User: Which surface of the target does this minibinder cover? The target is a response regulator from Acetobacteraceae, possibly just one domain of it, and the binder has 66 residues.

Target sequence: MLNGKRILVVEDEFVVSMMLEDVLTDAGAMVLGPAVSVRDALGLLDVAMLDGGVSAAVLDLRLGRENGIVVADALRKCGVPYVFTTGLGEFAELEQHEDAPVLAKPYSLRGLMQTLEKLLLDGNRFVMSPDDARQTKVPETH

Starting binder: MTAAEAFERRAQARIRRAYREFRPIFLEFFGGDPDRAPLELPEFLKELLEELRAFYRELERRYGLQ

Folding the sequences together gives this model.
């Protein structure tokens, strides 16, 4: 259950974002977004950090022609835990984000919920301060 | 807003309505297990949305809609 949690969803495919919104809302979360681009996601993150915060994010690695890593950089800076989602055949260099969980599409609702619950239970304790985390590999949540 | 944008918004609204209407039915068919039901419905809805987009592209080609 995600009661009282604020989940940022960054996904440019409408049906996937619609499903995520429905599932997360049914679990008691407030969905921020969904954001369909890097620019949308960064704007939502900035506003949300000033108004209630962000508990966790579900972040597509590919947003049209853009790379979701840019959003992951910002999330780490803010101390927001996140899970990546990837499409079939997508390749990504995760570098400083290798400790973040990755869900391959199509992923199960159980897998998504277990991943989010684990992220929220750990409370960002494996994510270092934004400055430390961005300069070196961060301690992993494994 | 362009005609393409207006069509896309209407197509998305129809997909969202279909999802909300049929999701409980699919859950019942799978014994209330969301892991088995929701993935099938979203995949079907992706295909339907693409068919609506293709339909609009044909209207645009045939009648010059914008």

Expert: Two binder helices cover a hydrophobic patch formed by the target's F14, V15, M18 and M19, with the acidic E13 and D22 at its edges. Helix 2 also reaches the target's stretch from Y107 to R110. All structures and effects on binding described here come from computational prediction, not from experiments. Each trial is compared with the reference, meaning the best design so far.

User: The first trial is P38->D in binder helix 2, where the proline rests against the target's L109. What happens?

Expert: Predicted binding is greatly improved, and this becomes the reference. D38 still meets L109, while binder D35 loses its hydrogen bond to the backbone of target R110. The contacts don't explain the gain, though aspartate may suit the local helix better than rigid proline.

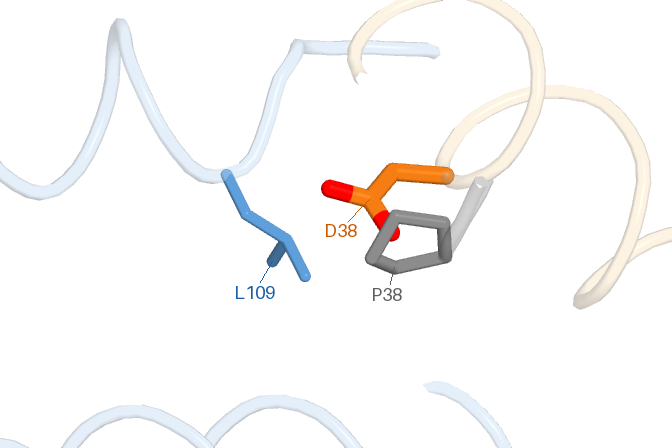
P38->D beside target L109, with the old side chain gray, the new one orange and target residues blue. Throughout, dashed lines are the polar contacts of just the one model drawn; the text goes by what most predictions agree on, which may be fewer bonds.

User: What about Y19->M with D35->E? Binder Y19 lies against target M18 and M19 and hydrogen-bonds to D22, while D35 touches target S108 and forms a salt bridge with R110.

Expert: Predicted binding is sharply reduced, so neither is kept. The variant cannot be placed reliably on the target. Losing tyrosine's ring and hydroxyl may matter, but the two effects can't be separated.

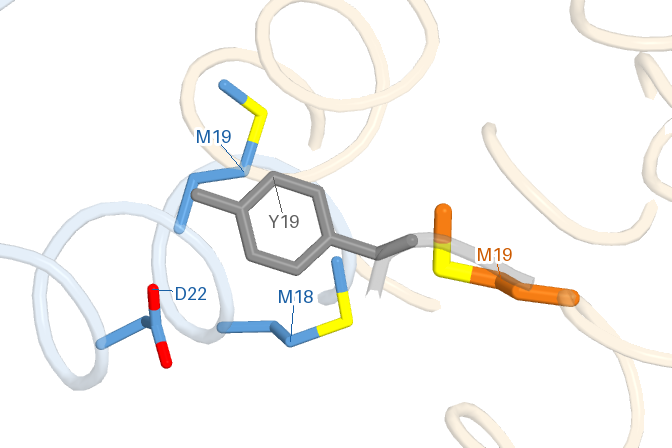
Y19->M, overlaid on the earlier pose, near target M18, M19 and D22.

User: And D38->A with L39->G? D38 contacts target L109, and L39 lies on target P106 and Y107.

Expert: The pair reduces predicted binding and is dropped. A38 only grazes P106 and Y107, G39 hardly reaches P106, and binder D35 loses its salt bridge to target R110. Shrinking both side chains probably loosens this end of the interface.

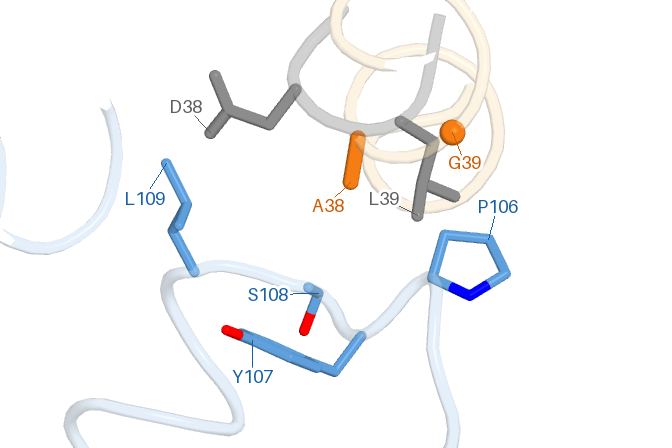
L39->G and D38->A beside target P106 through L109.

User: Suppose Q12->K comes with L39->R. Q12, in helix 1, touches target F14, and L39 still meets target P106 and Y107.

Expert: Predicted binding is essentially unchanged, and the reference stays. K12 keeps the F14 contact, and R39 keeps P106 but not Y107. Their long carbon stems may substitute adequately for the old side chains.

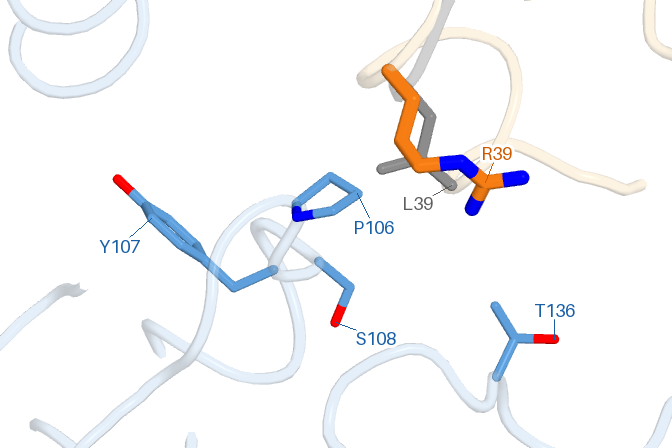
L39->R with target P106, Y107, S108 and T136.

User: How do D38->Y and L45->E fare? In helix 2, D38 sits against target L109 and L45 against target V15.

Expert: They greatly reduce predicted binding and are discarded. No dependable bound arrangement emerges. A charge facing hydrophobic V15 could be costly, as could a bulky ring at binder position 38.

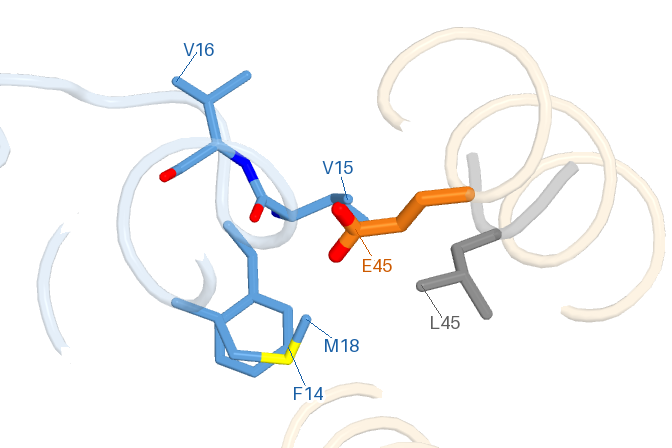
L45->E, overlaid on the earlier pose, with target F14, V15, V16 and M18.

User: Next is Q12->R with P42->A. Q12 contacts target F14, and P42, within helix 2, contacts target M19.

Expert: Predicted binding is improved, and both mutations enter the reference. R12 and A42 keep the same partners, while binder L39 loses touch with target Y107. Alanine restores a backbone hydrogen-bond donor and plausibly steadies the helix, but R12 may contribute too.

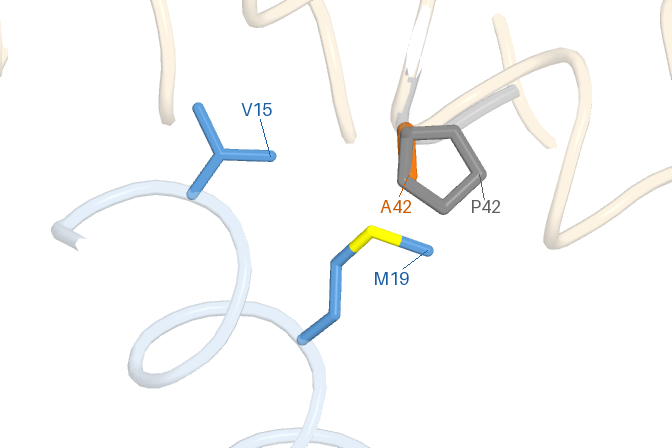
P42->A next to target V15 and M19.

User: What does L39->R do alone, now that the leucine touches only target P106?

Expert: It leaves predicted binding about the same, so L39 stays. Arginine also rests on P106, and binder D35 gains a hydrogen bond to target S108. That contact with P106 apparently doesn't require leucine.

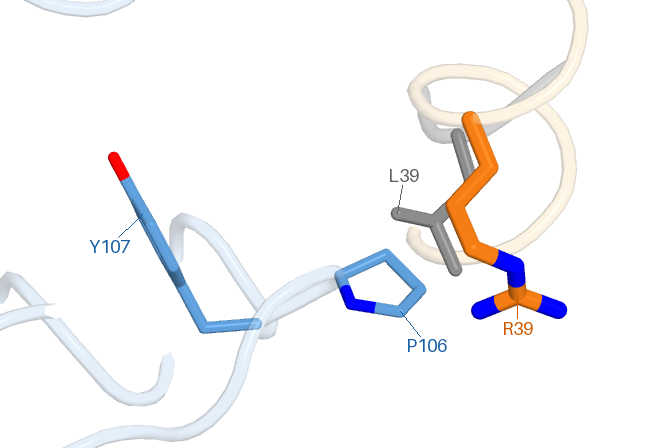
L39->R beside target P106 and Y107.

User: And I15->V? This helix 1 isoleucine lies against target F14 and M18.

Expert: There is no appreciable change in predicted binding, and the reference holds. The valine keeps F14 but loses M18, suggesting that a slightly smaller branched side chain is enough here.

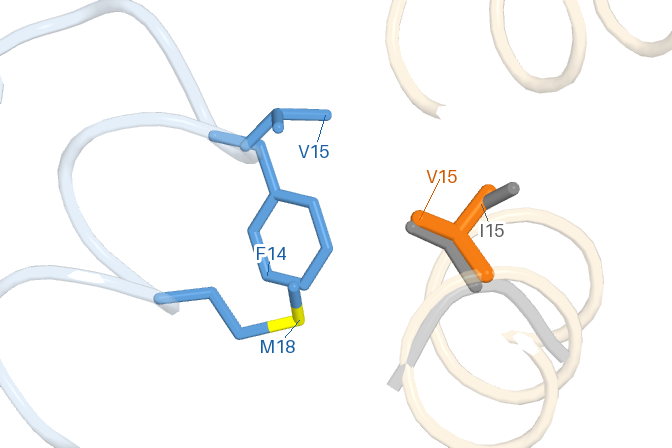
Binder I15->V facing target F14, V15 and M18.

User: What if L39->G removes the side chain that meets target P106?

Expert: Predicted binding is effectively unchanged, and the mutation isn't adopted. Glycine makes no lasting target contact, so this side chain seems dispensable. That points toward D38->A as the trouble in their earlier pairing, although the reference has changed since.

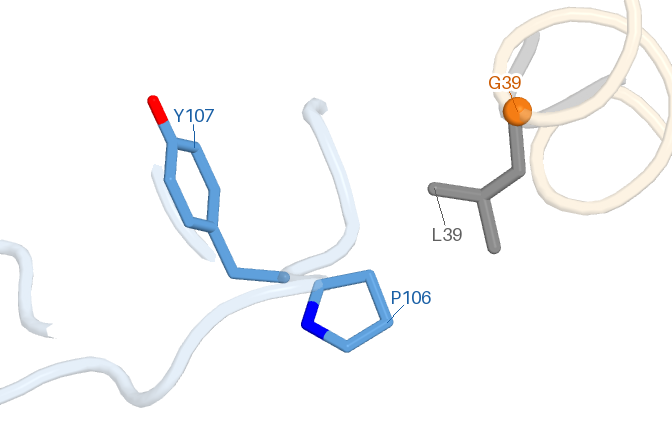
L39->G near target P106 and Y107.

User: Now I15->V comes with K46->R. I15 touches target F14 and M18, and K46, in helix 2, touches target E13 and V15.

Expert: Together they improve predicted binding, giving a new reference. R46 keeps both partners and forms a salt bridge with E13, the valine reaches both F14 and M18, and binder D35 gains a hydrogen bond to target S108. Since I15->V alone is neutral, arginine's pairing with the acid is the likelier cause, though the mutations may cooperate.

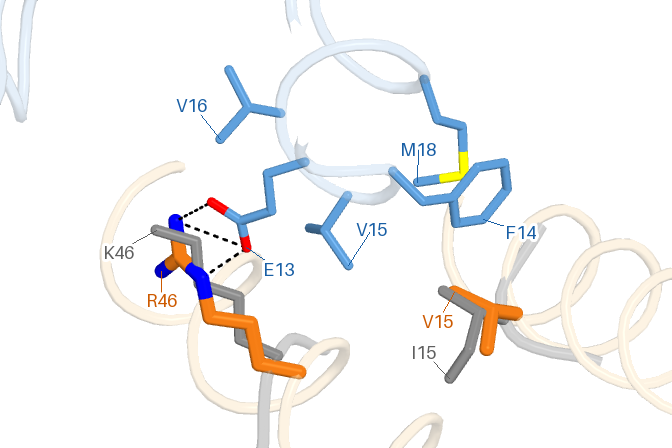
K46->R and I15->V with target E13, F14, V15, V16 and M18.

User: What follows from D38->P with A42->V? D38 currently contacts target M19 and L109, and A42 also meets that methionine.

Expert: A large reduction in predicted binding follows, and both are rejected. P38 retains only L109, V42 touches target V15 and M19, and binder L39 leaves target P106. New contacts don't compensate, even though binder R16 reaches target F14 and binder R23 forms salt bridges with target D22 and D26. Proline and valine both favor helices less than the residues they replace, which may unsettle helix 2.

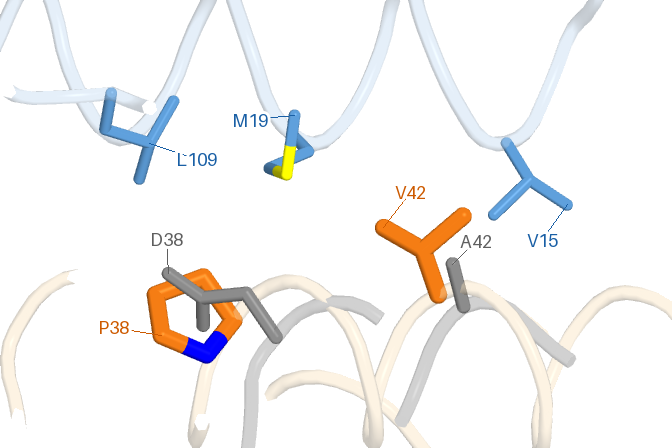
D38->P and A42->V beside target V15, M19 and L109.

User: Take V15->A with L39->S. The binder's V15 rests on target F14 and M18, and L39 on target P106.

Expert: Predicted binding is strongly reduced, so the reference stands. A15 only brushes F14 and M18, and S39 has no stable partner. Because position 39 tolerates even glycine in an earlier reference, lost hydrophobic packing at binder position 15 is the likelier cause.

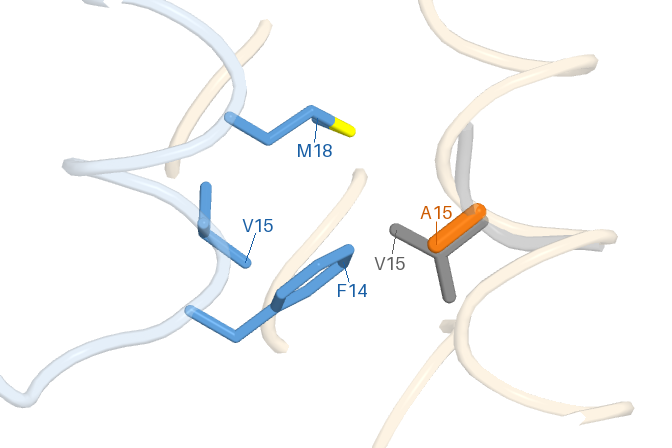
Binder V15->A facing target F14, V15 and M18.

User: How about L49->S alone? This helix 2 leucine touches target F14.

Expert: That reduces predicted binding, and L49 is retained. Serine makes no persistent contact with the target, and is probably too short and polar to cover the phenylalanine ring.

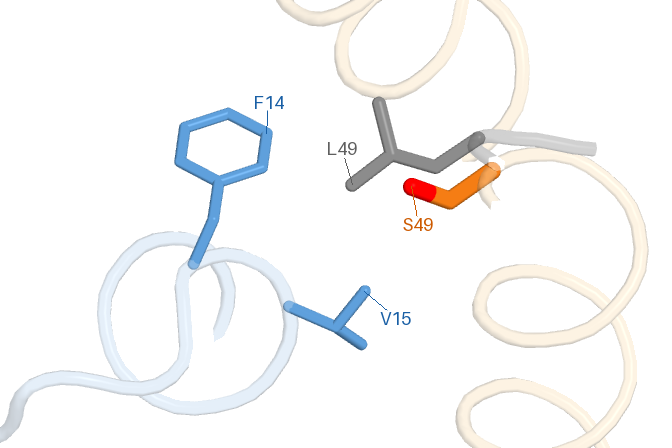
L49->S near target F14 and V15.

User: What about D38->E with R46->E? D38 meets target M19 and L109, while R46 touches target V15 and pairs with E13.

Expert: Predicted binding is reduced, and neither carries forward. E38 keeps only L109. E46 still touches target V15 but puts a negative charge near E13, and binder R16 loses its salt bridge to target E21. Repulsion is a plausible cause, though the longer acid at position 38 may share the blame.

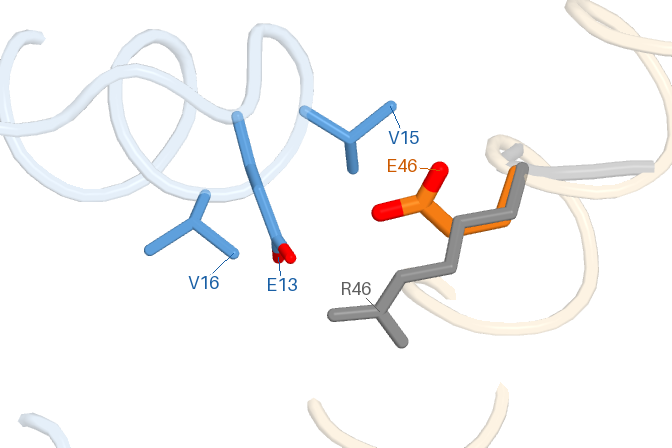
R46->E with target E13, V15 and V16.

User: And P34->V with L49->R? In helix 2, P34 lies against target R110 and L49 against target F14.

Expert: Here predicted binding is greatly reduced, and the pair is set aside. Both new residues keep those partners, and binder R20 gains a salt bridge to target D22, so the contacts don't account for the loss. One possibility is that a charge sits poorly on this side of F14.

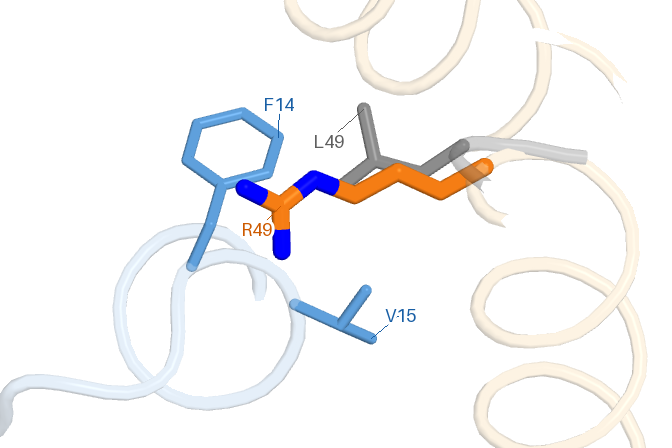
L49->R beside target F14 and V15.

User: Consider L45->V with R46->H. Both original residues touch target V15, and R46 also has its salt bridge to target E13.

Expert: The reference stays, because predicted binding is much reduced. V45 maintains its contact, but H46 scarcely reaches target V15 and loses E13, while binder D38 loses target M19. Histidine, shorter and mostly uncharged, probably cannot replace arginine, although V45 may also hurt.

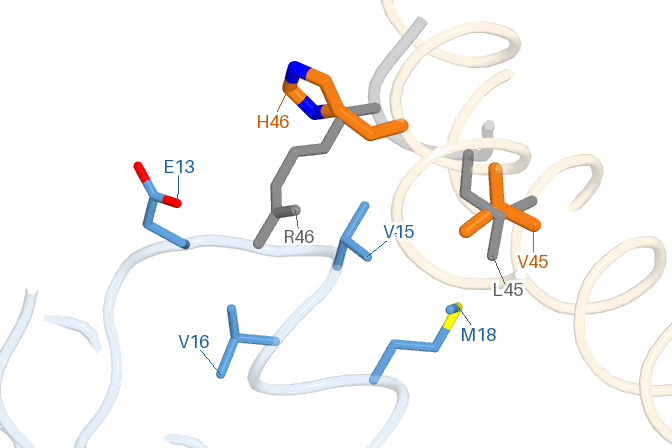
R46->H and L45->V with target E13, V15, V16 and M18.

User: What do R16->Q and R46->L do? R16, in helix 1, touches target M18 and pairs with E21. R46 touches target V15 and pairs with E13.

Expert: They reduce predicted binding severely and aren't kept. The complex is too uncertain for new contacts to be assigned. Neither replacement is positive, so losing charge pairing with the target's acids is a reasonable inference.

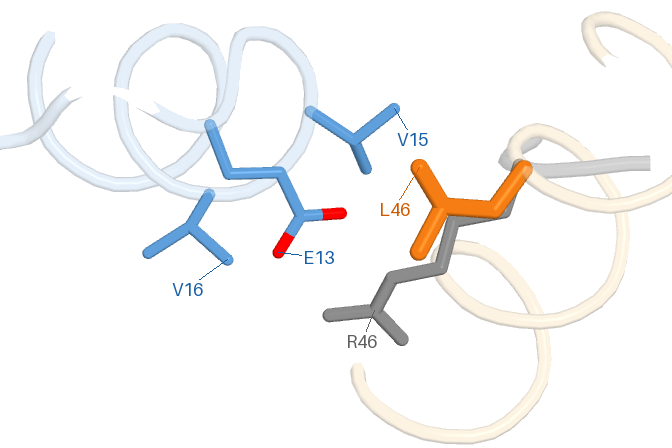
R46->L, overlaid on the earlier pose, near target E13, V15 and V16.

User: How does D35->E with R62->K turn out? D35 hydrogen-bonds to target S108 and forms a salt bridge with R110. R62, farther along helix 2, has no regular target contact.

Expert: Predicted binding is reduced, leaving the reference in place. E35 keeps the salt bridge and touches S108 without the hydrogen bond, while K62 remains off the interface. Aspartate's shorter reach may fit S108 better, though an indirect effect of K62 is possible.

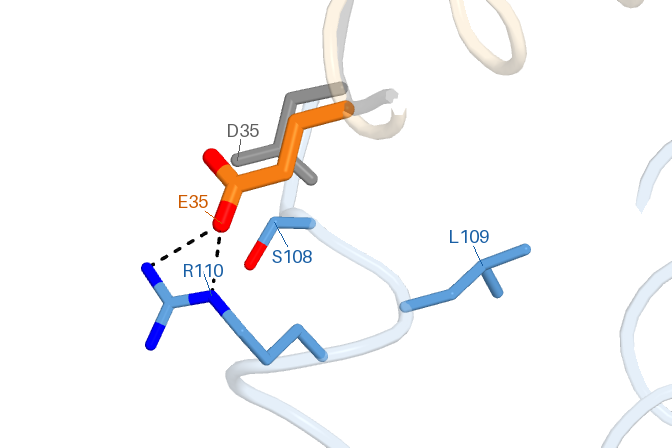
D35->E beside target S108, L109 and R110.

User: And Y19->I with A42->M? Binder Y19 covers target M18 and M19 and hydrogen-bonds to D22, and A42 contacts target M19.

Expert: Predicted binding is heavily reduced, and both are dropped. The binder has no trustworthy placement. Isoleucine cannot supply tyrosine's hydrogen bond, and methionine may crowd the space alanine occupies, so either could be responsible.

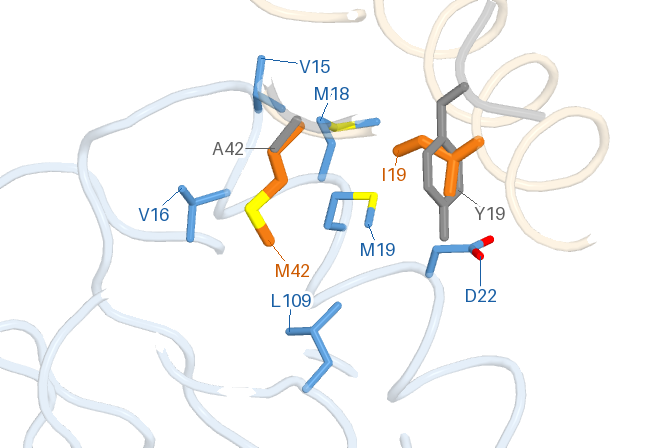
Y19->I and A42->M, overlaid on the earlier pose, with target V15, V16, M18, M19, D22 and L109.

User: Which design is best overall?

Expert: It is the reference carrying Q12->R, I15->V, P38->D, P42->A and K46->R. Its predicted binding is greatly improved over the start, and its interface is modelled with confidence.

Final binder: MTAAEAFERRARARVRRAYREFRPIFLEFFGGDPDRADLELAEFLRELLEELRAFYRELERRYGLQ

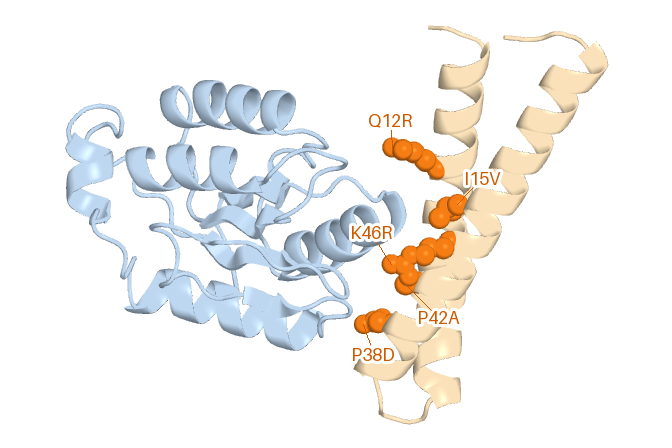
The final complex, with the target pale blue, the binder pale orange and side chains that differ from the start as orange spheres.

User: What does this target want from a binder?

Expert: The predictions favor hydrophobic cover over the target's F14, V15, M18 and M19. On the binder, that means valine or isoleucine at 15, leucines at 45 and 49, a small alanine at 42, and tyrosine at 19, which also hydrogen-bonds to target D22. Binder R12 adds packing against target F14.

Around that patch they favor complementary charges: binder R46 against target E13, R16 against target E21, and D35 against target R110, with a hydrogen bond to S108. Aspartate is the preferred residue among those tried at binder position 38, whereas position 39 is permissive.

They argue against proline at binder position 38, serine at 49 and probably alanine at 15. Designs with an acid at 45, no positive charge at 46, larger side chains at 42 or no tyrosine at 19 also fare poorly, though those lessons are less certain because they come from paired mutations.